Sequence edits to a minibinder against a Bacteroidota protein

The target was a type I restriction enzyme R protein N-terminal domain-containing protein from Bacteroidota.

Target sequence: MITLNLPQYPIKVTKRDGRTVVFDELRRKYVALTPEEWVRQHFVHYLVTHKHYPPGLVANEISLMLNGTAKRCDTVVYDRQARPRVIVEYKAPHIEITQKVFAQISRYNMVLRVDYLIVSNGLQHYCCRMDYETNSCKFLPDIPEYGEIL

Starting binder sequence: DEDPNETPEERPYRQMARIFGNLARDFAENAEEMARLFGAEAPRFARIFAGVAREFEELLRRR

Modelled complex:
């Protein structure tokens, strides 16, 4: 797999029935290893181990309803009151970050109304802080520590 | 400034359009800061955010 712009770790990868699978620590199961899944697993590990996000408050593949249709959000981070505070959207490393990616995460945010939107292809990472009082957002130079998102 | 006839269903669309429209305008007004954050990609991201705002404006009109 491609080397990411994220810390490496002892990620659990194996083969099952000729398919490569990776262990998702949050969902406690093996899932198919794709380039996007590679990004997700590394990014989540980075949040937990380097940015101190509590693993019990980080959830992968969350279902939500958008205009009567079920959608799945890649990662949601919650505060201690179980309110969503961060959405993360992933792409495979070879995928350029485009309008489509930002539009997708923004549509999910019509439902969740979080304070931070993060987009990553594992090589480039973009984080903006939403301000609903002023109808603005600001891009941050780095991913915030968990304590900063409260 | 607020639309007094805005429905609860319309509000999220209008707010997202405003947020991203304001962001796209900030690129023009804060070009030096945006170049520091985005480098050579800053013009592309300005277009991205203007496009996102337009998408939400379109969704609002179709309501």
């Amino acid at each position: 797999m491609i080397t990411l712009n994220l810390p490496q770790y002892p990620i659990k990868v194996t083969k099952r029935d000729g398919r490569t699978v990776v262990f998702d620590e949050l969902r406690r199961k093996y899932v198919a290893l794709t380039p996007e899944e590679w990004v997700r697993q590394h990014f989540v590990h980075y949040l937990v181990t380097h940015k101190h996000y509590p693993p019990g408050l980080v959830a992968n593949e969350i279902s939500l309803m958008l205009n009567g249709t079920a959608k799945r959000c890649d990662t949601v981070v919650y505060d201690r009151q179980a309110r969503p505070r961060v959405i993360v959207e992933y792409k495979a490393p070879h995928i350029e970050i485009t309008q489509k990616v930002f539009a997708q995460i923004s549509r999910y945010n019509m439902v969740l109304r979080v304070d931070y939107l993060i987009v990553s292809n594992g090589l480039q990472h973009y984080c903006c802080r939403m301000d609903y009082e002023t109808n603005s957002c600001k891009f941050l130079p780095d991913i915030p520590e968990y304590g900063e998102i409260l | 400034d607020e639309d007094p006839n805005e429905t609860p269903e319309e509000r999220p669309y209008r707010q997202m359009a405003r947020i991203f429209g304001n962001l796209a305008r900030d690129f023009a007004e804060n070009a030096e800061e945006m170049a520091r954050l985005f480098g050579a990609e800053a013009p592309r991201f300005a277009r991205i955010f203007a496009g996102v705002a337009r998408e939400f404006e379109e969704l609002l009109r179709r309501r």

All structures and effects on binding described here were computed, not measured in experiments.

(1) The first mutant carried F38->R in helix 2 of the binder, where the phenylalanine had rested against target Y126 and F139. Modelling the edit suggested poorer binding than that of the starting design. The mutant could not be placed on the target with confidence, so no reliable contacts were available to explain the loss. The starting design remained the best design so far.

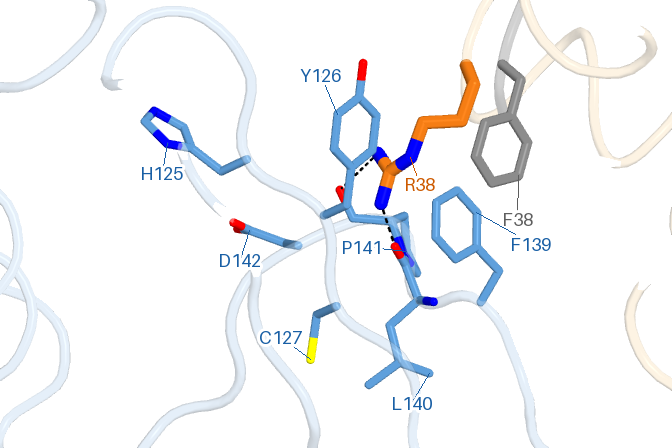
F38->R near target Y126 and F139, with the old side chain in gray, the new one in orange and target residues in blue. Only one of the repeated predictions is pictured each time, with dashes for its possible hydrogen bonds; some don't hold up in repeat predictions, and the text doesn't count them.

(2) F56->I replaced a helix 3 ring that lay against target S106, R107 and M110. Predicted binding stayed about where it was. I56 touched only target M110, which also picked up a contact from binder M16. A smaller hydrophobic side chain apparently sufficed here, perhaps because the nonpolar methionine of the target stayed covered. The edit was not kept.

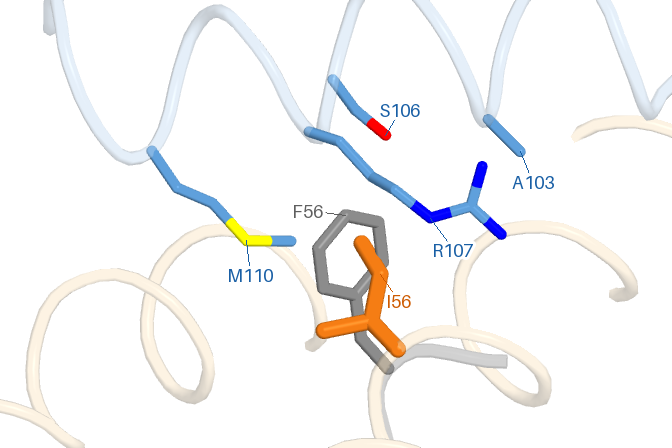
F56->I beside target S106, R107 and M110.

(3) Q15->E altered a helix 1 glutamine that hydrogen-bonded to target R113, N135 and the backbone of Y132, and also leaned on Y132. The edit left the modelled hold on the target much as it was. E15 exchanged those contacts for a salt bridge with target R113, and the charge pairing probably just offset what the amide had provided. Glutamine was retained.

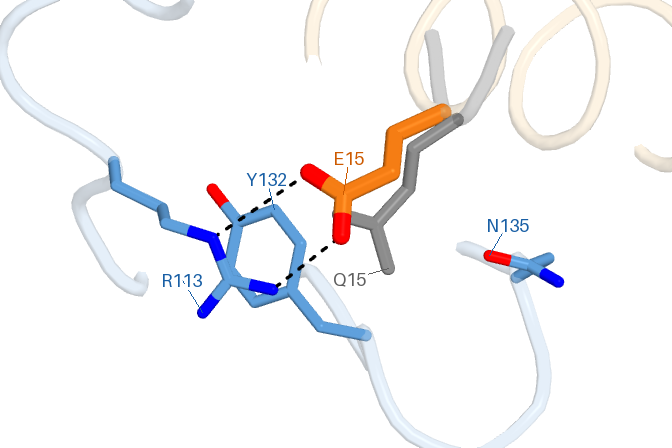
Q15->E with target R113, Y132 and N135.

(4) This mutant combined F38->R with F45->L. Binder F38 had touched target Y126 and F139, while F45, in helix 3, had touched target I97, F102 and Y126. The pair was a predicted gain for binding. R38 still lay against target Y126 and F139 and added hydrogen bonds to Q124 and the backbone of H125. L45 settled on the same aromatic residues. Nearby, binder F27 met target F139 as binder L23 left it, and binder E41 lost its proximity to the like-charged target E96, instead packing against and hydrogen-bonding to target Y126. Because F38->R alone had fared worse, the smaller leucine may have let this region rearrange to suit the arginine, although F45->L was never tried alone. Both edits were carried forward.

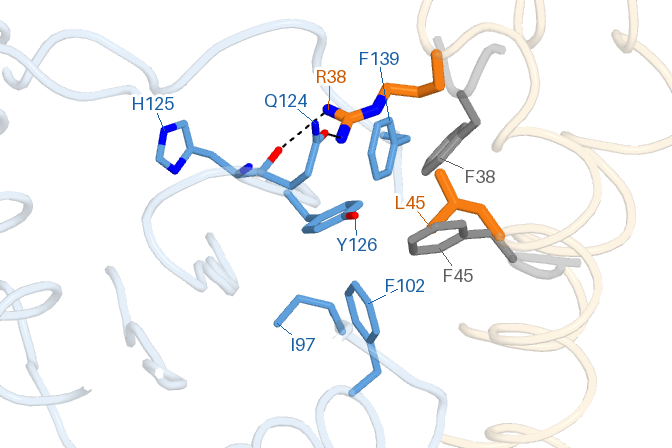
F38->R and F45->L among target F102, Q124, H125, Y126 and F139.

(5) Y13->D changed a helix 1 tyrosine that hydrogen-bonded to target N67 and covered M110. With the edit in place, the binder was predicted to fall far short of the best design so far. D13 only grazed target M110 and made no bond to N67. Aspartate was probably too short to span the gap, and its charge was a poor match for a methionine surface. The edit was discarded.

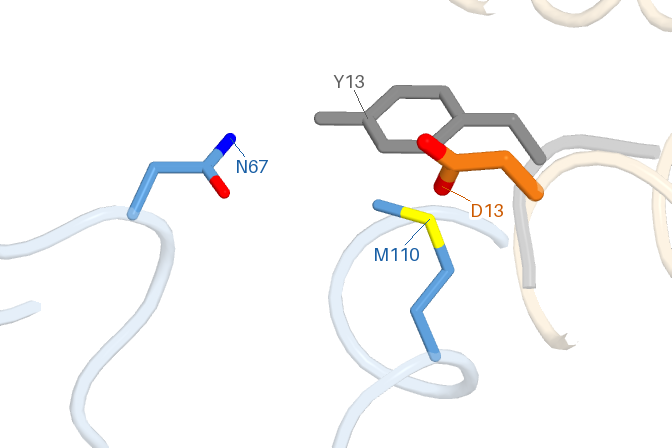
Y13->D with target N67 and M110.

(6) L23->I reshaped a helix 1 side chain that contacted target C137. Introducing it decreased the predicted affinity, and leucine was kept. I23 still touched target C137 and also reached F139, while binder F49 gained target C128, so the contacts did not explain the loss. One possibility was that isoleucine, which branches next to the backbone, suited the helix less well.

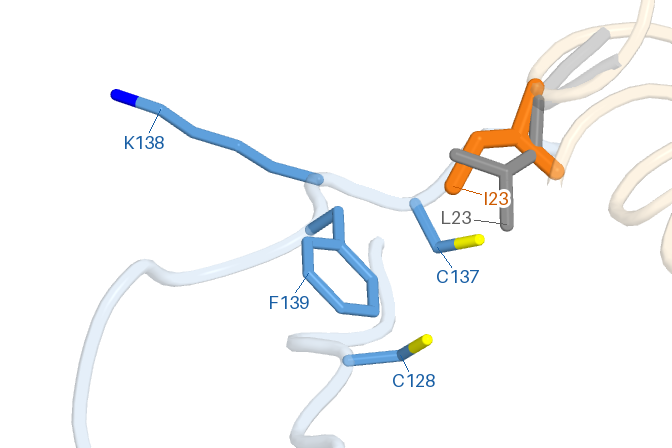
L23->I near target C128, C137 and F139.

(7) L37->V shortened a helix 2 residue that sat against target F139 and P141. Modelling suggested poorer binding, and the edit was dropped. V37 held on to target P141 but no longer reached F139. The extra length of leucine seemed necessary to cover this nonpolar patch.

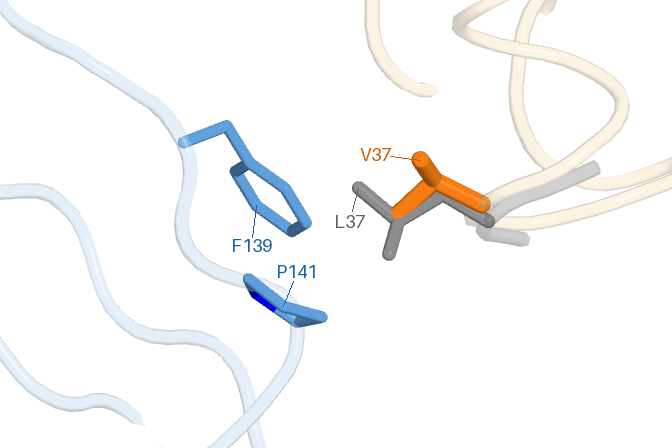
L37->V beside target F139 and P141.

(8) G51->T added a side chain in helix 3, where the glycine backbone had hydrogen-bonded to target Q99. Computed binding got worse. T51 pressed against target Q99, but the backbone bond disappeared, as did the bond from binder E55 to the same glutamine. The threonine probably took up space that the glutamine needed to approach the helix. Glycine was retained.

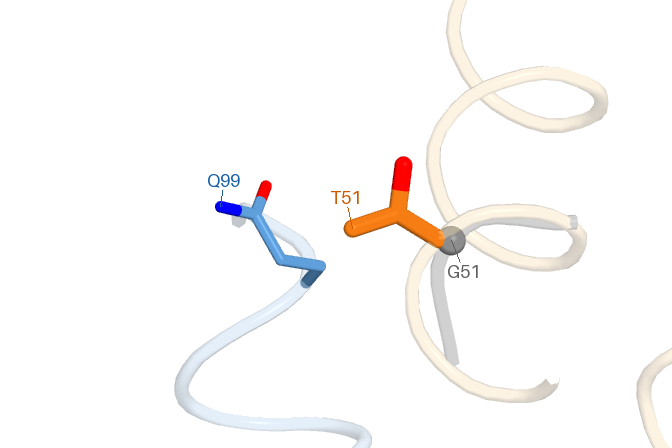
G51->T next to target Q99.

(9) R38->Y replaced the arginine that bonded to target Q124 and the H125 backbone and lay along Y126 and F139. The edit left the predicted hold looser than that of the best design so far. Y38 turned to target F139 and P141, hydrogen-bonding to the F139 backbone. Binder F49 gained target C128, but binder L37, G51 and V52 lost their respective contacts with target P141, Q99 and A103. The rigid ring apparently could not follow the path of the arginine and may have displaced binder L37. Arginine stayed.

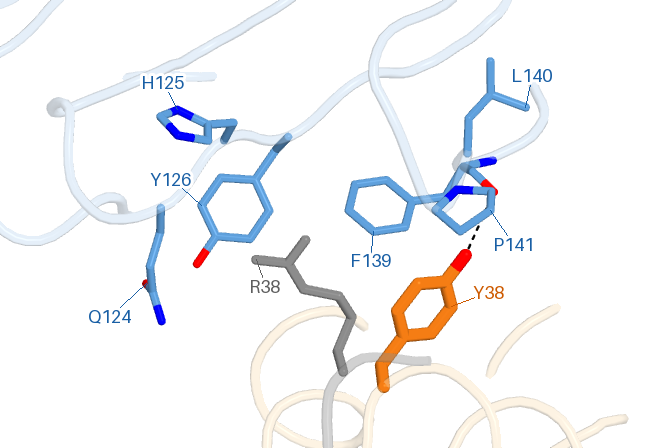
R38->Y among target Q124, H125, Y126, F139 and P141.

(10) F49->T exchanged a helix 3 ring that touched target F102 and F139 for a small polar side chain. The edit was a large predicted loss for binding and was rejected. T49 reached only target F139. Neighbouring contacts shifted too, with binder F20 moving from target S106 to C137 and binder R38 trading target Q124 for the L140 backbone. Threonine probably left a gap between the target's aromatic rings that these adjustments could not fill.

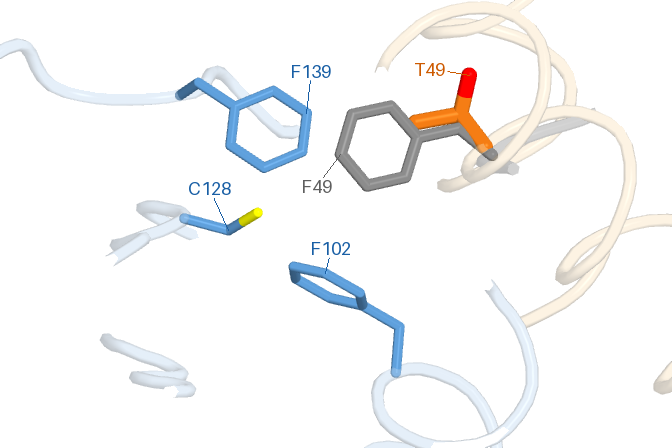
F49->T with target F102, C128 and F139.

(11) E6->L lay in the binder's N-terminal loop, where the glutamate had made no lasting contact with the target. With the edit in place, the binder was predicted to outbind the best design so far. L6 made no lasting contact either, and the only other change was that binder Q15 no longer rested on target Y132 in this model. The contacts did not account for the gain. The edit was carried forward with R38 and L45.

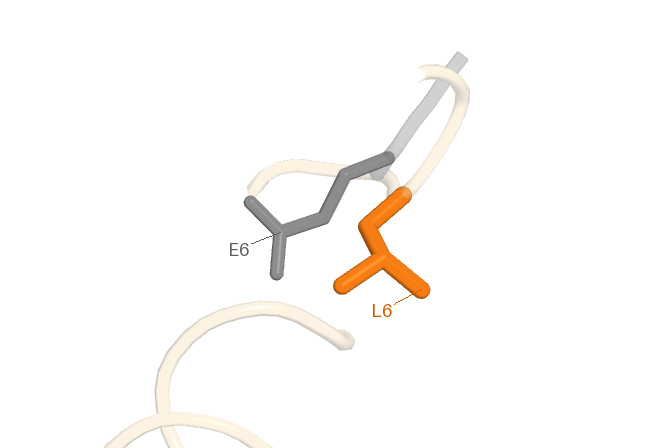
E6->L, with no target residue close enough to be drawn.

(12) F20->W enlarged a helix 1 ring that had touched only target S106. Introducing it increased the predicted affinity. W20 extended across target F102, S106, L117 and C128 and hydrogen-bonded to S106. The indole probably filled a largely hydrophobic hollow that phenylalanine had left partly empty, while its NH offered a partner to the serine. This mutant became the best design so far.

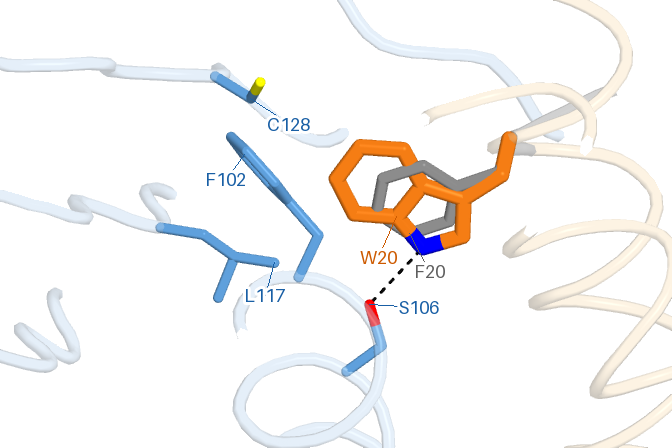
F20->W among target F102, S106, L117 and C128.

(13) P12->I and W20->F were made together in helix 1. The proline had rested on target M110, and the tryptophan on target F102, S106, L117 and C128. Modelling the pair suggested far poorer binding. I12 still touched target M110, but F20 kept only its packing against target S106, and binder Y13 lost its hydrogen bond to target N67. Given mutant 12, removing the indole probably contributed, though the share of P12->I was not isolated. Neither edit was kept.

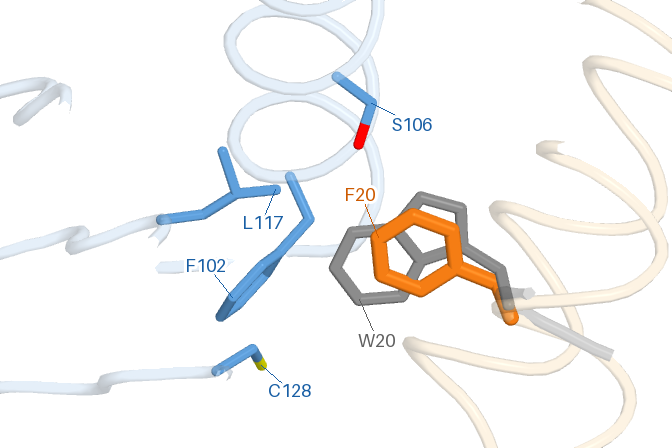
W20->F with target F102, S106, L117 and C128.

(14) F49->M put a flexible hydrophobic chain in place of the ring that contacted target F102 and F139. Predicted binding got much worse, and phenylalanine was retained. M49 touched the same target residues, yet binder R38 lost target Q124 and F139, while binder W20 and L23 gained target C137 and F139, respectively. Together with F49->T, this suggested that the site needed the bulk and flat face of an aromatic ring, and that hydrophobic contact alone was not enough.

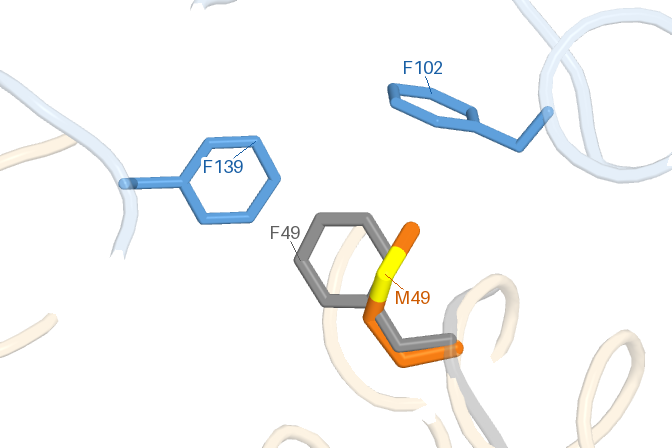
F49->M beside target F102 and F139.

(15) F56->Y added a hydroxyl to the ring lying on target S106, R107 and M110. The edit left the modelled hold about as it was and was not adopted. Y56 preserved that packing and hydrogen-bonded to the side chain and backbone of target S106. Elsewhere, binder M16 gained target Y132, while binder R44 and V52 lost target Y126 and Q99, respectively. The new bonds may only have repaid the cost of stripping water from the hydroxyl. As with F56->I, the position appeared tolerant while target M110 stayed covered.

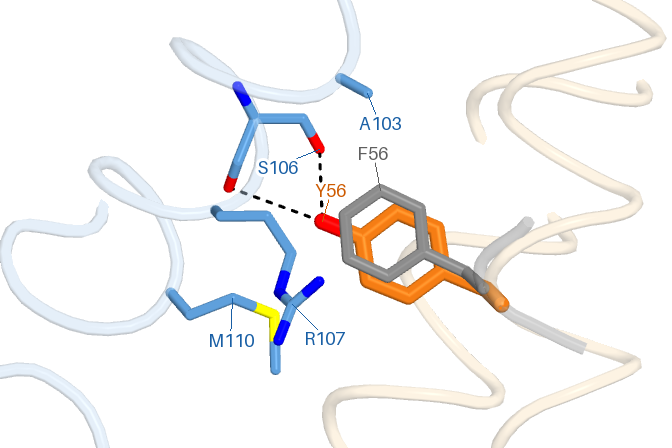
F56->Y near target S106, R107 and M110.

(16) L23->G removed the side chain that touched target C137. The edit was a predicted loss for binding. G23 scarcely reached the cysteine, and binder W20 shifted toward it, giving up its packing against target S106 and L117. Binder Q15 also lost its bond to the target Y132 backbone, and new contacts from binder N22 and R38 evidently did not compensate. Since isoleucine had also fared worse, leucine probably offered the most suitable shape and helix preference of the three, and it was kept.

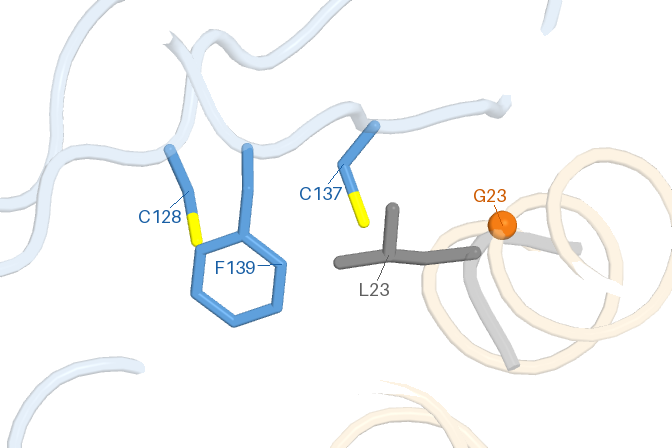
L23->G with target C128, C137 and F139.

(17) I19->H and N22->I were combined in helix 1. The original isoleucine had nestled among target M130, Y132, N135, S136 and C137, and the asparagine had hydrogen-bonded to the target N135 backbone. With both edits in place, the binder was predicted to underperform the best design so far. H19 kept the same neighbours and bonded to target N135, whereas I22 traded the backbone bond for contact with target S136. Binder Y13 and Q15 lost their respective bonds to target N67 and N135, although binder L23 gained target K138 and F139. Burial of a polar ring or the lost hydrogen bonds could have been responsible, but the edits were not tested separately. Neither was kept.

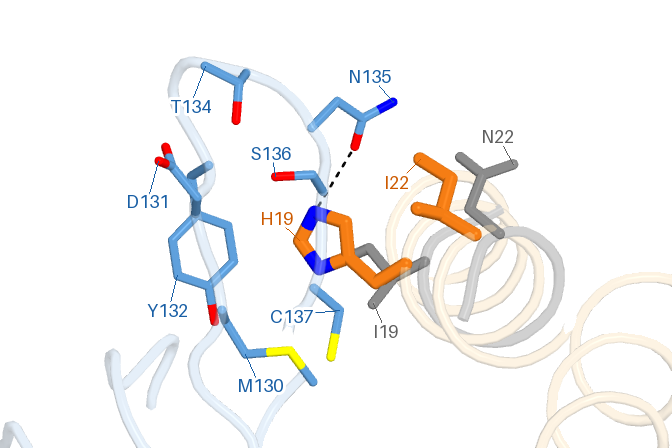
I19->H and N22->I among target M130, Y132, N135, S136 and C137.

(18) F27->L replaced a helix 1 ring that touched target F139. Introducing it sharply decreased the predicted affinity. L27 made no persistent contact with the target. Binder L37 also lost target F139 and binder R44 stopped packing against target E96, while binder W20 gained target C137. The ring probably both reached the target and braced its own neighbours, which would explain so large an effect from a modest contact. The edit was discarded.

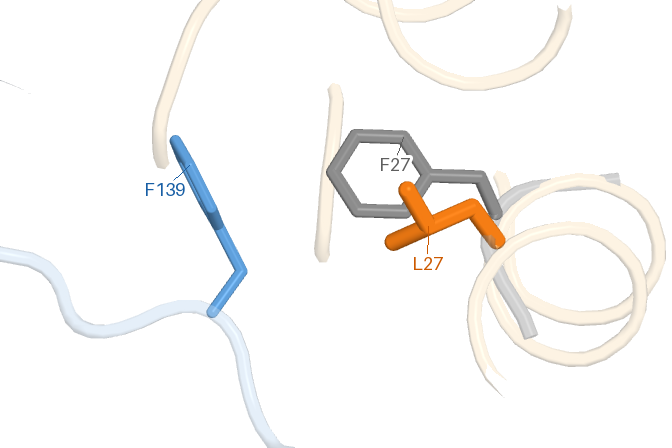
F27->L beside target F139.

The best design overall was mutant 12, which carried E6->L, F20->W, F38->R and F45->L. It was predicted to bind far better than the starting design, and its interface was modelled with confidence.

Final binder sequence: DEDPNLTPEERPYRQMARIWGNLARDFAENAEEMARLRGAEAPRLARIFAGVAREFEELLRRR

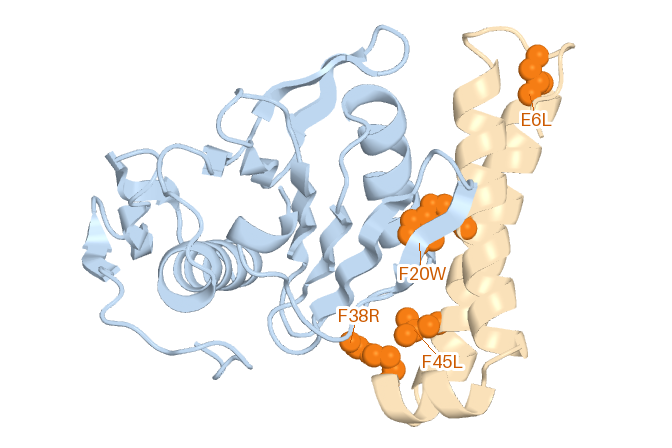
The whole final complex, with the target in pale blue, the binder in pale orange and the side chains that differ from the start as orange spheres.

The predictions favored an aromatic core on the binder, with tryptophan at position 20 against target F102, S106, L117 and C128, phenylalanine at 49 against target F102 and F139, and phenylalanine at 27 against target F139. They also favored tyrosine over aspartate at binder position 13, facing target N67 and M110. Around this core they preferred leucine at binder positions 23 and 37, and glycine at 51 to leave room for target Q99. Arginine at binder position 38, bonding to target Q124 and H125, was favored with leucine at 45 but not with phenylalanine there. Leucine at binder position 6 helped for no evident structural reason, while position 15 tolerated glutamate and position 56 tolerated isoleucine or tyrosine.

The predictions weighed most heavily against giving up the rings at binder positions 13, 27 and 49, and against pairing P12->I with W20->F. They also disfavored the β-branched residues tried at binder positions 23, 37 and 51, glycine at 23, tyrosine at 38, and I19->H together with N22->I. Additional contacts alone did not ensure better predicted binding, which seemed to depend on side chains filling the target's surface without unsettling their neighbours.